The target was a STAS/SEC14 domain-containing protein from Sphingomonas.

Target sequence: MYDVSFDHDAQLLAIRWHRIFTPDEVVAYTRDVMRQFLAAHFRPGYRLMIDMSACGPQAQETLAALAQHMGPFPKASRIAIVAISAVLRGQVRRVMTQSYMRLFDDAAAARGWVVE

Starting nanobody binder, numbered sequentially along the chain: QVQLQESGGGLVQPGGSLRLSCSASGSVSRIYIMGWYRQALGKQRELVANIIRDDITSYIDSVKGRFTISRDNAKNMVYLQMNSLKPEDTAVYFCNAYPGGFSDDADNYEYWGQGTQVTVSS

Backbone model:
Amino acid sequence: MYDVSFDHDAQLLAIRWHRIFTPDEVVAYTRDVMRQFLAAHFRPGYRLMIDMSACGPQAQETLAALAQHMGPFPKASRIAIVAISAVLRGQVRRVMTQSYMRLFDDAAAARGWVVE
Amino acid sequence: QVQLQESGGGLVQPGGSLRLSCSASGSVSRIYIMGWYRQALGKQRELVANIIRDDITSYIDSVKGRFTISRDNAKNMVYLQMNSLKPEDTAVYFCNAYPGGFSDDADNYEYWGQGTQVTVSS
């Protein structure tokens, strides 16, 4: 469903989504990512990359669940999202309007920017 | 905007127990993760245990089975029950809290208490 990696040298939390999530899967995902974040000894101010290049548009109920469950997550200093689908990119832009967030269509470019 | 106050430190013999408490006051509605760190003399501060709102916990390996973190959400209190204490547990213990949420503000990423000394000595 997804892969999670921590790069301590870059202070980067990298997540790759392999498919779209249901609302119930969002709950399990957020708990699992939080548990791994704590176990990895990451702190606020980390770098976050979410690669959604394998994903199409997300259901509105999934987006609402993401906002509810990931909204309280410890604050990243930069967030890069990789999305290819035009509809998904529109969905991401509407919910990720913060100045430290940036949308990409290329994973290498996203990684280069998020770790600067 | 959040104040953390530790208590419960002291001197104890090896094998003994202590319970640390941390109270949070101020703008506590945004606090999502609380925890304990420790710093031994001449060493870097290290994580001991964390707990989130829904009681997901994490411990470093050296304290698993001996220490228990718990939280009273109604009182904004976090506790560290320390059993089977060893001399290597000697350190200043700090309460820590992480705010959550998405914000444009470049505000505090975390809050710390002043620390409480734990000494394990025969």

All structures and outcomes below were predicted by computation, and none was measured experimentally.

Trial 1 made the change D54W in the binder's CDR2, where Asp54 had no consistent contact with the target. If tested, the variant was expected to come out about level with the parent sequence, the best design so far, and the change was not kept. Trp54 could not be placed reliably, leaving no structural explanation.

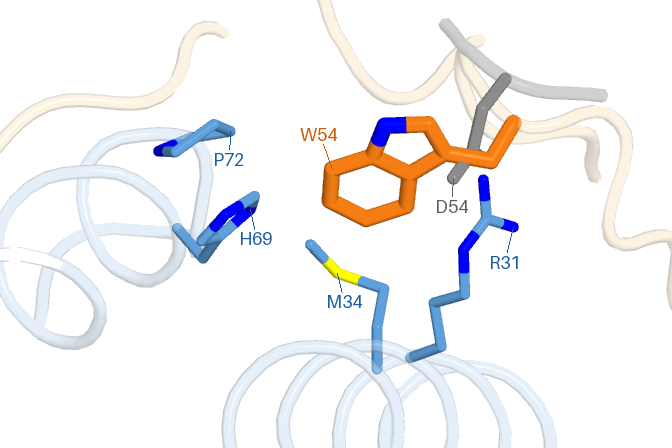
D54W, with the old side chain in gray, the new in orange, and target Arg31, Met34, His69 and Pro72 in blue. Only one of the repeated predictions is pictured each time, with dashes for its possible hydrogen bonds; only those that persist from model to model count as bonds in the text.

Trial 2 combined P99L and Y109Q in CDR3. Pro99 had grazed target Pro74 and Lys75, while binder Tyr109 lay against target Pro44, Gly45 and Lys75. The variant was predicted to bind much like the parent sequence, which was retained. The new contacts were uncertain, but the aromatic ring seemed dispensable at this stage.

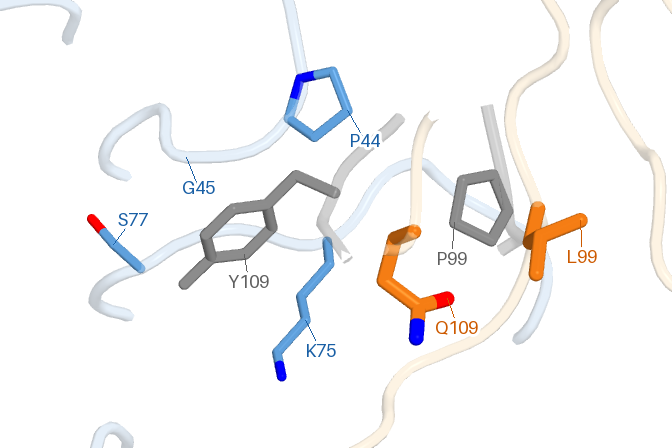
P99L and Y109Q, with target Pro44, Gly45, Lys75 and Ser77.

Trial 3 introduced E110L in CDR3, where Glu110 had formed a salt bridge with target Arg43. Predicted engagement of the target waned, and glutamate stayed. Although the variant gave no dependable structure, leucine cannot pair with a positive charge, so loss of the bridge was the likely cause.

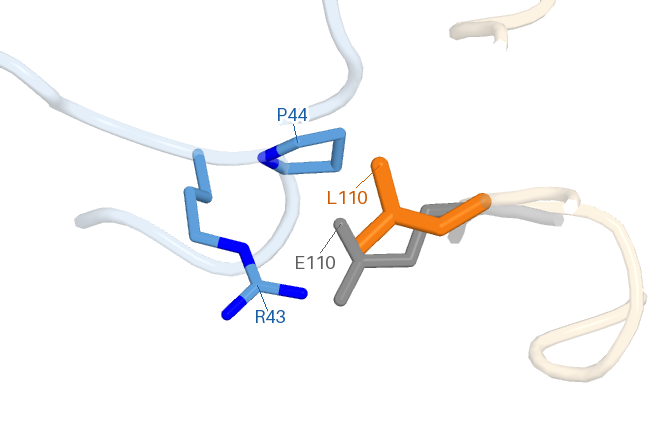
E110L, with target Arg43 and Pro44.

Trial 4 made F102V in CDR3, shrinking a side chain that rested on target Met70 and Met101. Engagement was predicted to be roughly preserved, and the parent sequence stood. Valine's placement was unresolved, though a smaller hydrophobic group may have sufficed in this setting.

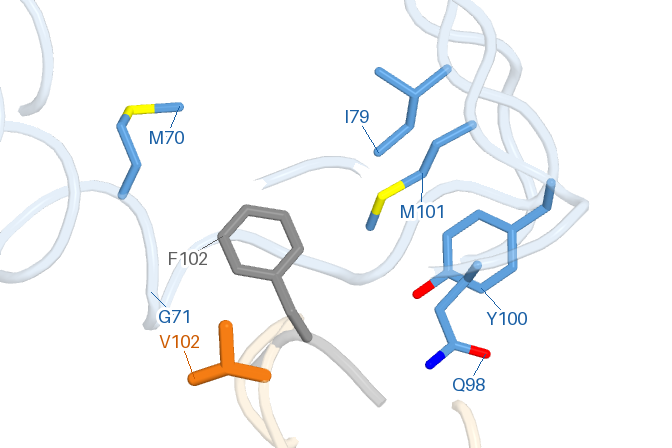
F102V, with target Met70, Ile79, Met101 and nearby residues.

Trial 5 replaced two CDR3 glycines through G100W and G101N. The first had brushed target Gly71, Pro72 and Phe73, and the second shared a backbone hydrogen bond with target Gly71. Computationally, the variant bound less favorably than the parent sequence and was dropped. No reliable structure emerged, but the loop may have needed glycine's small size or flexibility at one or both positions.

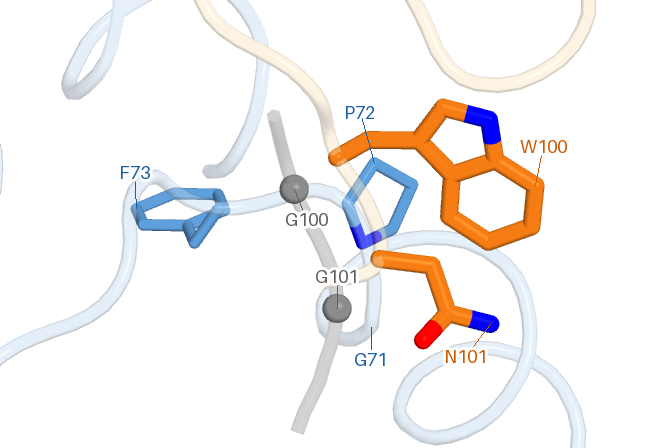
G100W and G101N, with target Gly71, Pro72 and Phe73.

Trial 6 paired S58R in CDR2 with F102Y. The serine had touched target Leu38, and the phenylalanine target Met70 and Met101. The pair was expected to fall behind the parent sequence and was not kept. With the geometry uncertain, either the long charged arginine or the added hydroxyl could have suited its nonpolar neighbors poorly.

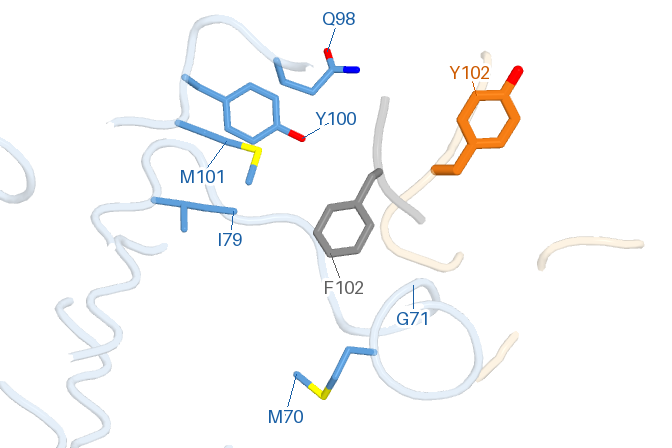
F102Y, with target Met70, Ile79, Met101 and nearby residues.

Trial 7 made Y98E in CDR3, where Tyr98 leaned on target Pro44. This binder was predicted to hold the target more loosely, so tyrosine remained. Glutamate could not be positioned with confidence, but a carboxylate was probably a poor partner for the nonpolar proline ring.

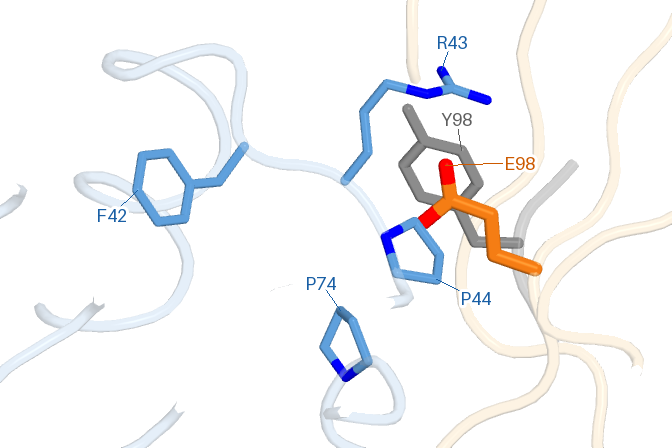
Y98E, with target Phe42, Arg43, Pro44 and Pro74.

Trial 8 introduced Y32A in CDR1, removing a ring that contacted target Met34 and Pro72. Modelled engagement intensified, and the variant became the parent sequence. Ala32 still touched target Pro72. Elsewhere, binder Ile56 reached target Met34, binder Pro99 made a backbone hydrogen bond with target Lys75, and binder Phe102 met target Ile79. Removing bulk apparently let the other loops settle closer.

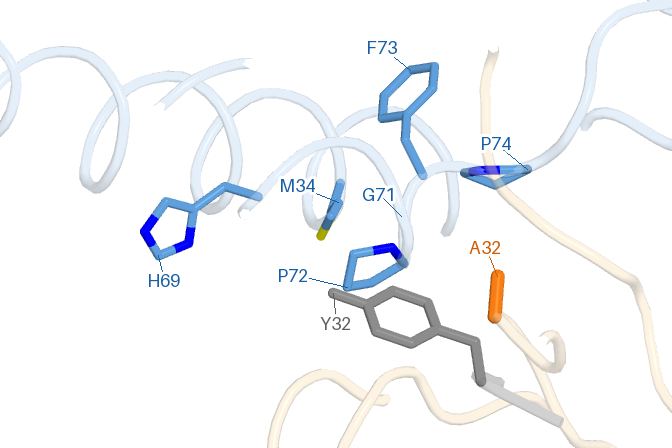
Y32A, with target Met34, Pro72 and nearby residues.

Trial 9 combined Y98V and S103F in CDR3. Tyr98 had contacted target Pro44 and Pro74 and hydrogen-bonded to the backbone of target Lys75, whereas binder Ser103 only skimmed target Gln98. Engagement was predicted to be greatly enhanced, and both changes were carried forward.

Val98 kept both proline contacts. Binder Phe103 spread over target Ala67, Met70, Gly71 and Met101, and its backbone bonded to target Gln98. Binder Phe102 gained a backbone bond with target Phe73, while those from binder Pro99 and Gly101 disappeared. Covering the methionine-rich patch with a ring was a plausible source of the gain, although neither change was tried alone.

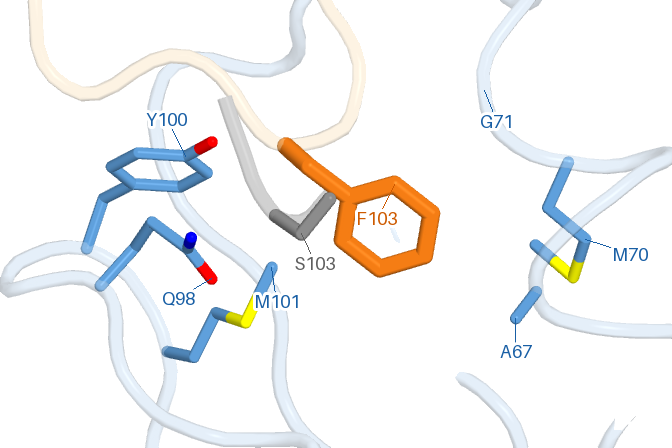
S103F, with target Ala67, Met70, Gly71, Gln98, Tyr100 and Met101.

Trial 10 made I56V in CDR2 along with P99N. The isoleucine had rested on target Arg35, and the proline lightly touched target Phe73 and Pro74. Computationally, the variant bound less well than the parent sequence and was set aside. Val56 contacted target Arg31, Met34 and Arg35, but binder Asn99 found no steady partner and binder Val98 left target Pro74. Losing proline's rigidity may have shifted CDR3.

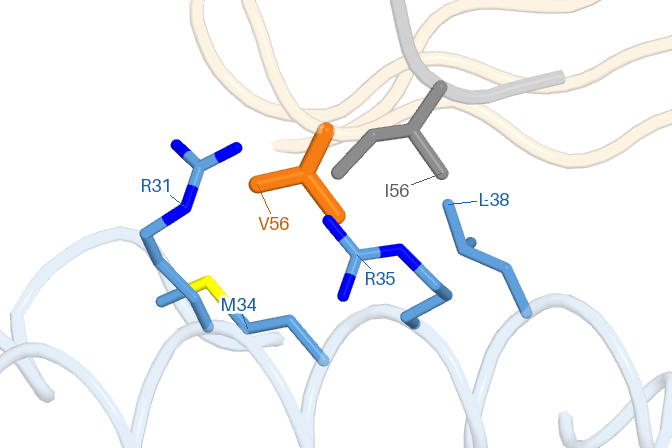
I56V, with target Arg31, Met34, Arg35 and Leu38.

Trial 11 paired S58H with D105M in CDR3. Ser58 had touched target Leu38 and hydrogen-bonded to its backbone; binder Asp105 contacted target Gln98 and made a backbone bond to target Lys75. The variant was expected to trail the parent sequence, which stayed. Binder His58 reached target Leu38, Ala39 and His41, bonding to the last, and binder Met105 still met target Gln98. Both original hydrogen bonds were gone, however, which perhaps outweighed the added contacts.

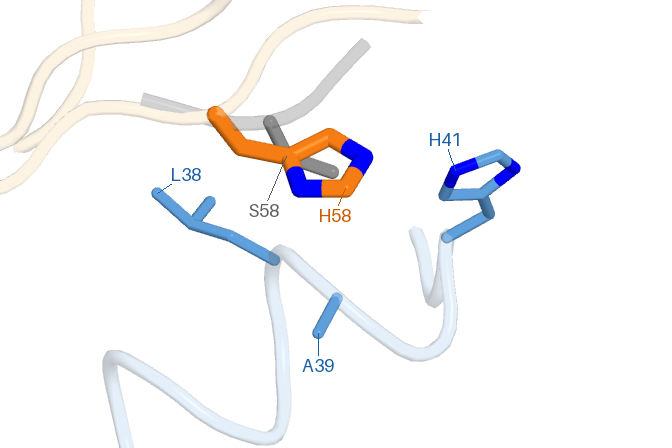
S58H, with target Leu38, Ala39 and His41.

Trial 12 introduced I52L in CDR2, where Ile52 sat against target Met34 and Leu38. This binder was predicted to hold the target more tightly and became the parent sequence. Leu52 had the same partners, so the contacts alone did not explain the gain. Moving the side chain's branch point outward may have improved its fit against the helix.

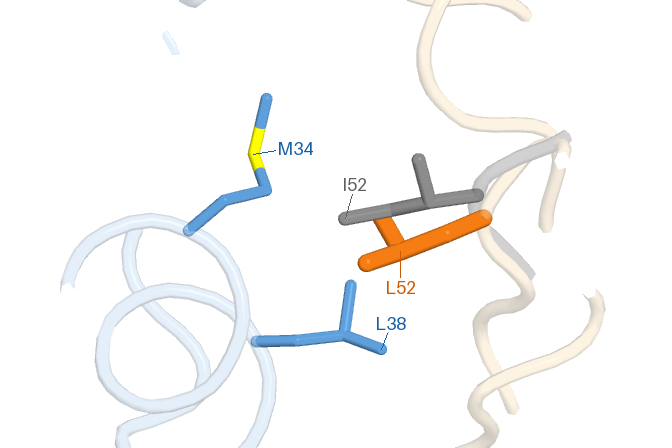
I52L, with target Met34 and Leu38.

Trial 13 made A106E in CDR3, where the backbone of Ala106 hydrogen-bonded to target Lys75. Predicted engagement persisted essentially unchanged, and alanine was retained. Binder Glu106 kept that bond without adding a salt bridge, suggesting that this position worked through its main chain.

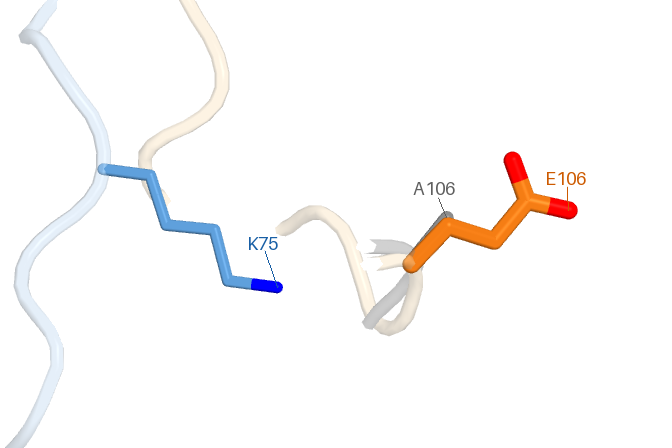
A106E, with target Lys75.

Trial 14 examined F102W. By now Phe102 nestled among target Leu48, Met70, Gly71, Phe73 and Ile79, with backbone bonds to target Phe73 and Tyr100. With tryptophan, engagement was predicted to be impaired, and the change was discarded. Binder Trp102 kept all these contacts, but binder Phe103 lost target Met101 and binder Asp105 lost its bond to target Lys75. The larger ring probably displaced the adjoining stretch of loop.

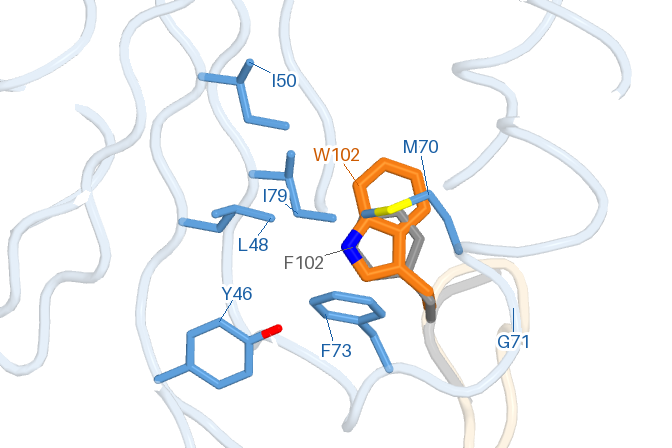
F102W, with target Leu48, Met70, Phe73, Ile79 and nearby residues.

Trial 15 combined S58L and V98F. The serine had hydrogen-bonded to target His41 and the backbone of target Leu38, and the valine touched target Pro44 and Pro74. Computationally, the variant bound far less favorably than the parent sequence and was dropped. Leu58 touched target Leu38 but made neither bond. Binder Phe98 additionally reached target Phe37, which binder Ile33 no longer contacted. Lost hydrogen bonds, crowding by the ring, or both could have been responsible.

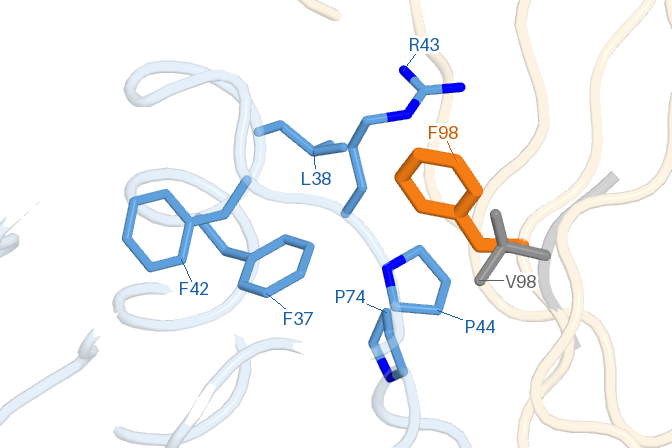
V98F, with target Phe37, Pro44, Pro74 and nearby residues.

Trial 16 introduced S58R and P99R, replacing the serine bonded to target Leu38 and His41 and the proline that grazed target Phe73 and Pro74. The variant was expected to come out far behind the parent sequence and was not kept. Arg58 touched target Leu38 without either bond, and binder Arg99 merely brushed target Pro74. Binder Leu47 and Asn50 also parted from target His41 and Leu38, respectively. The long cationic side chains may have been hard to accommodate on a surface already bearing positive charges.

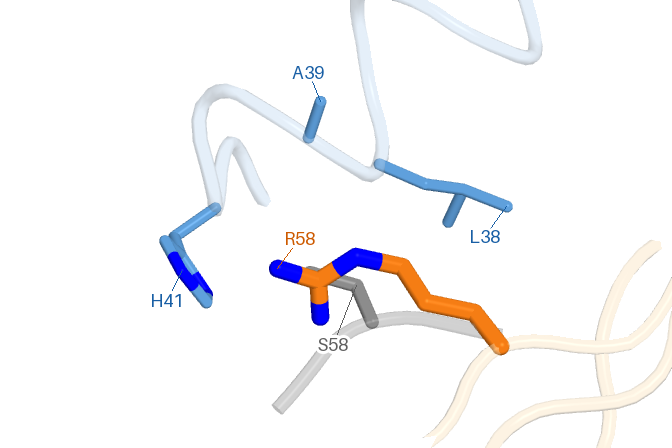
S58R, with target Leu38, Ala39 and His41.

Trial 17 paired A32L with N50W in CDR2. The alanine had only faint contact with target Met34 and Pro72, and the asparagine lay against target Leu38. This binder was predicted to hold the target far more loosely, so the parent sequence stood. Leu32 contacted target Met34 and Pro72 through Pro74, and binder Trp50 met target Leu38 and His41. Yet binder Ser58 lost target Leu38 and binder Ile33 lost target Phe37, suggesting that the added bulk pushed neighbors away.

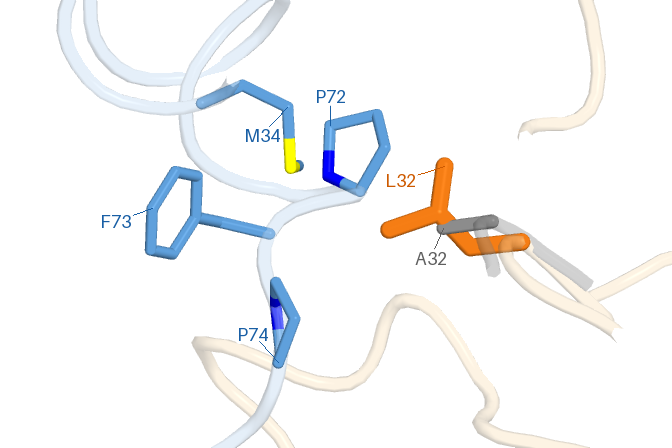
A32L, with target Met34, Pro72, Phe73 and Pro74.

Trial 18 made F103V and Y109I. The phenylalanine had covered target Ala67, Met70, Gly71 and Met101, and the tyrosine target Pro44, Gly45 and Lys75. Engagement was predicted to be severely impaired, and both rings were retained. Val103 only skimmed target Gln98 and Tyr100, binder Ile109 missed target Gly45, and binder Asp104 and Ala106 lost their backbone bonds to target Lys75. Since Tyr109 had been replaceable in trial 2, uncovering the methionine patch seemed the likelier cause, though the parent sequence had since changed.

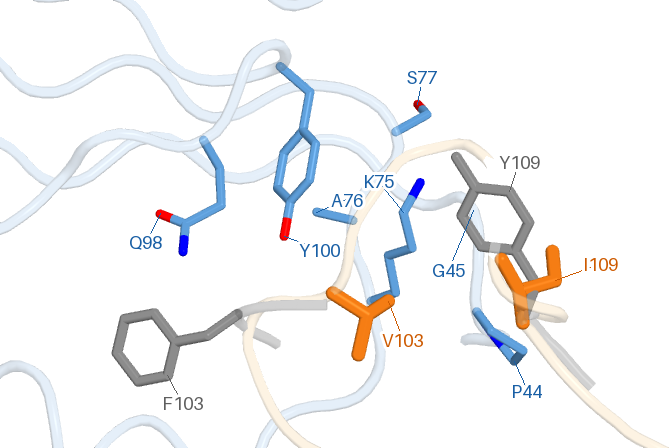
F103V and Y109I, with target Pro44, Gly45, Lys75, Gln98, Tyr100 and nearby residues.

Trial 19 combined D54F and Y59V in CDR2. Asp54 now formed a salt bridge with target Arg31, while binder Tyr59 grazed target His41. Modelled engagement waned sharply, and neither change was kept. Neither new side chain held a steady contact, and binder Ser58 lost its bond to target His41. The missing salt bridge may have contributed, as D54W had been neutral when no bridge existed, but Y59V could also have unsettled the adjacent serine.

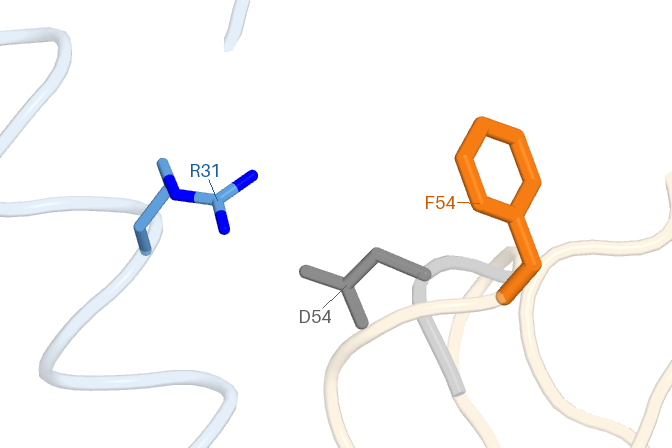
D54F, with target Arg31.

The best design was that of trial 12, carrying Y32A, I52L, Y98V and S103F. It was predicted to bind far better than the starting nanobody, with a confidently modelled interface.

Final sequence: QVQLQESGGGLVQPGGSLRLSCSASGSVSRIAIMGWYRQALGKQRELVANILRDDITSYIDSVKGRFTISRDNAKNMVYLQMNSLKPEDTAVYFCNAVPGGFFDDADNYEYWGQGTQVTVSS

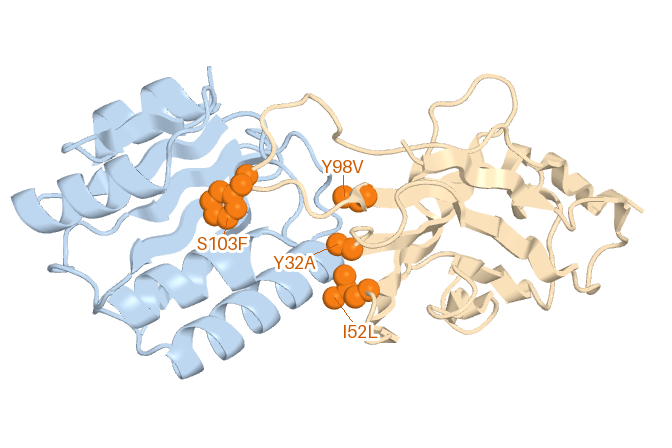
The final complex, with the target in pale blue, the binder in pale orange, and side chains differing from the start as orange spheres.

Overall, the predictions favored a binder whose CDR3 presented phenylalanines at 102 and 103 to the hydrophobic surface around target Met70, Ile79 and Met101. These were supported by binder glycines at 100 and 101, a compact nonpolar Val98 against the target's prolines, and backbone bonds from binder positions 104 to 106 to target Lys75. In the other loops, they favored a small residue at 32, leucine at 52 against target Met34 and Leu38, and a hydrogen-bonding serine at 58. Acidic side chains suited binder position 110, opposite target Arg43, and probably 54, opposite target Arg31.

The predictions argued against a negative charge at binder position 98, tryptophan at 102 and loss of the acid at 110. Extra bulk at 32, 50 and 58 and a smaller side chain at 103 also looked unfavorable, although most of that evidence came from paired changes. On this target, larger side chains often gained contacts of their own at the expense of their neighbors' contacts.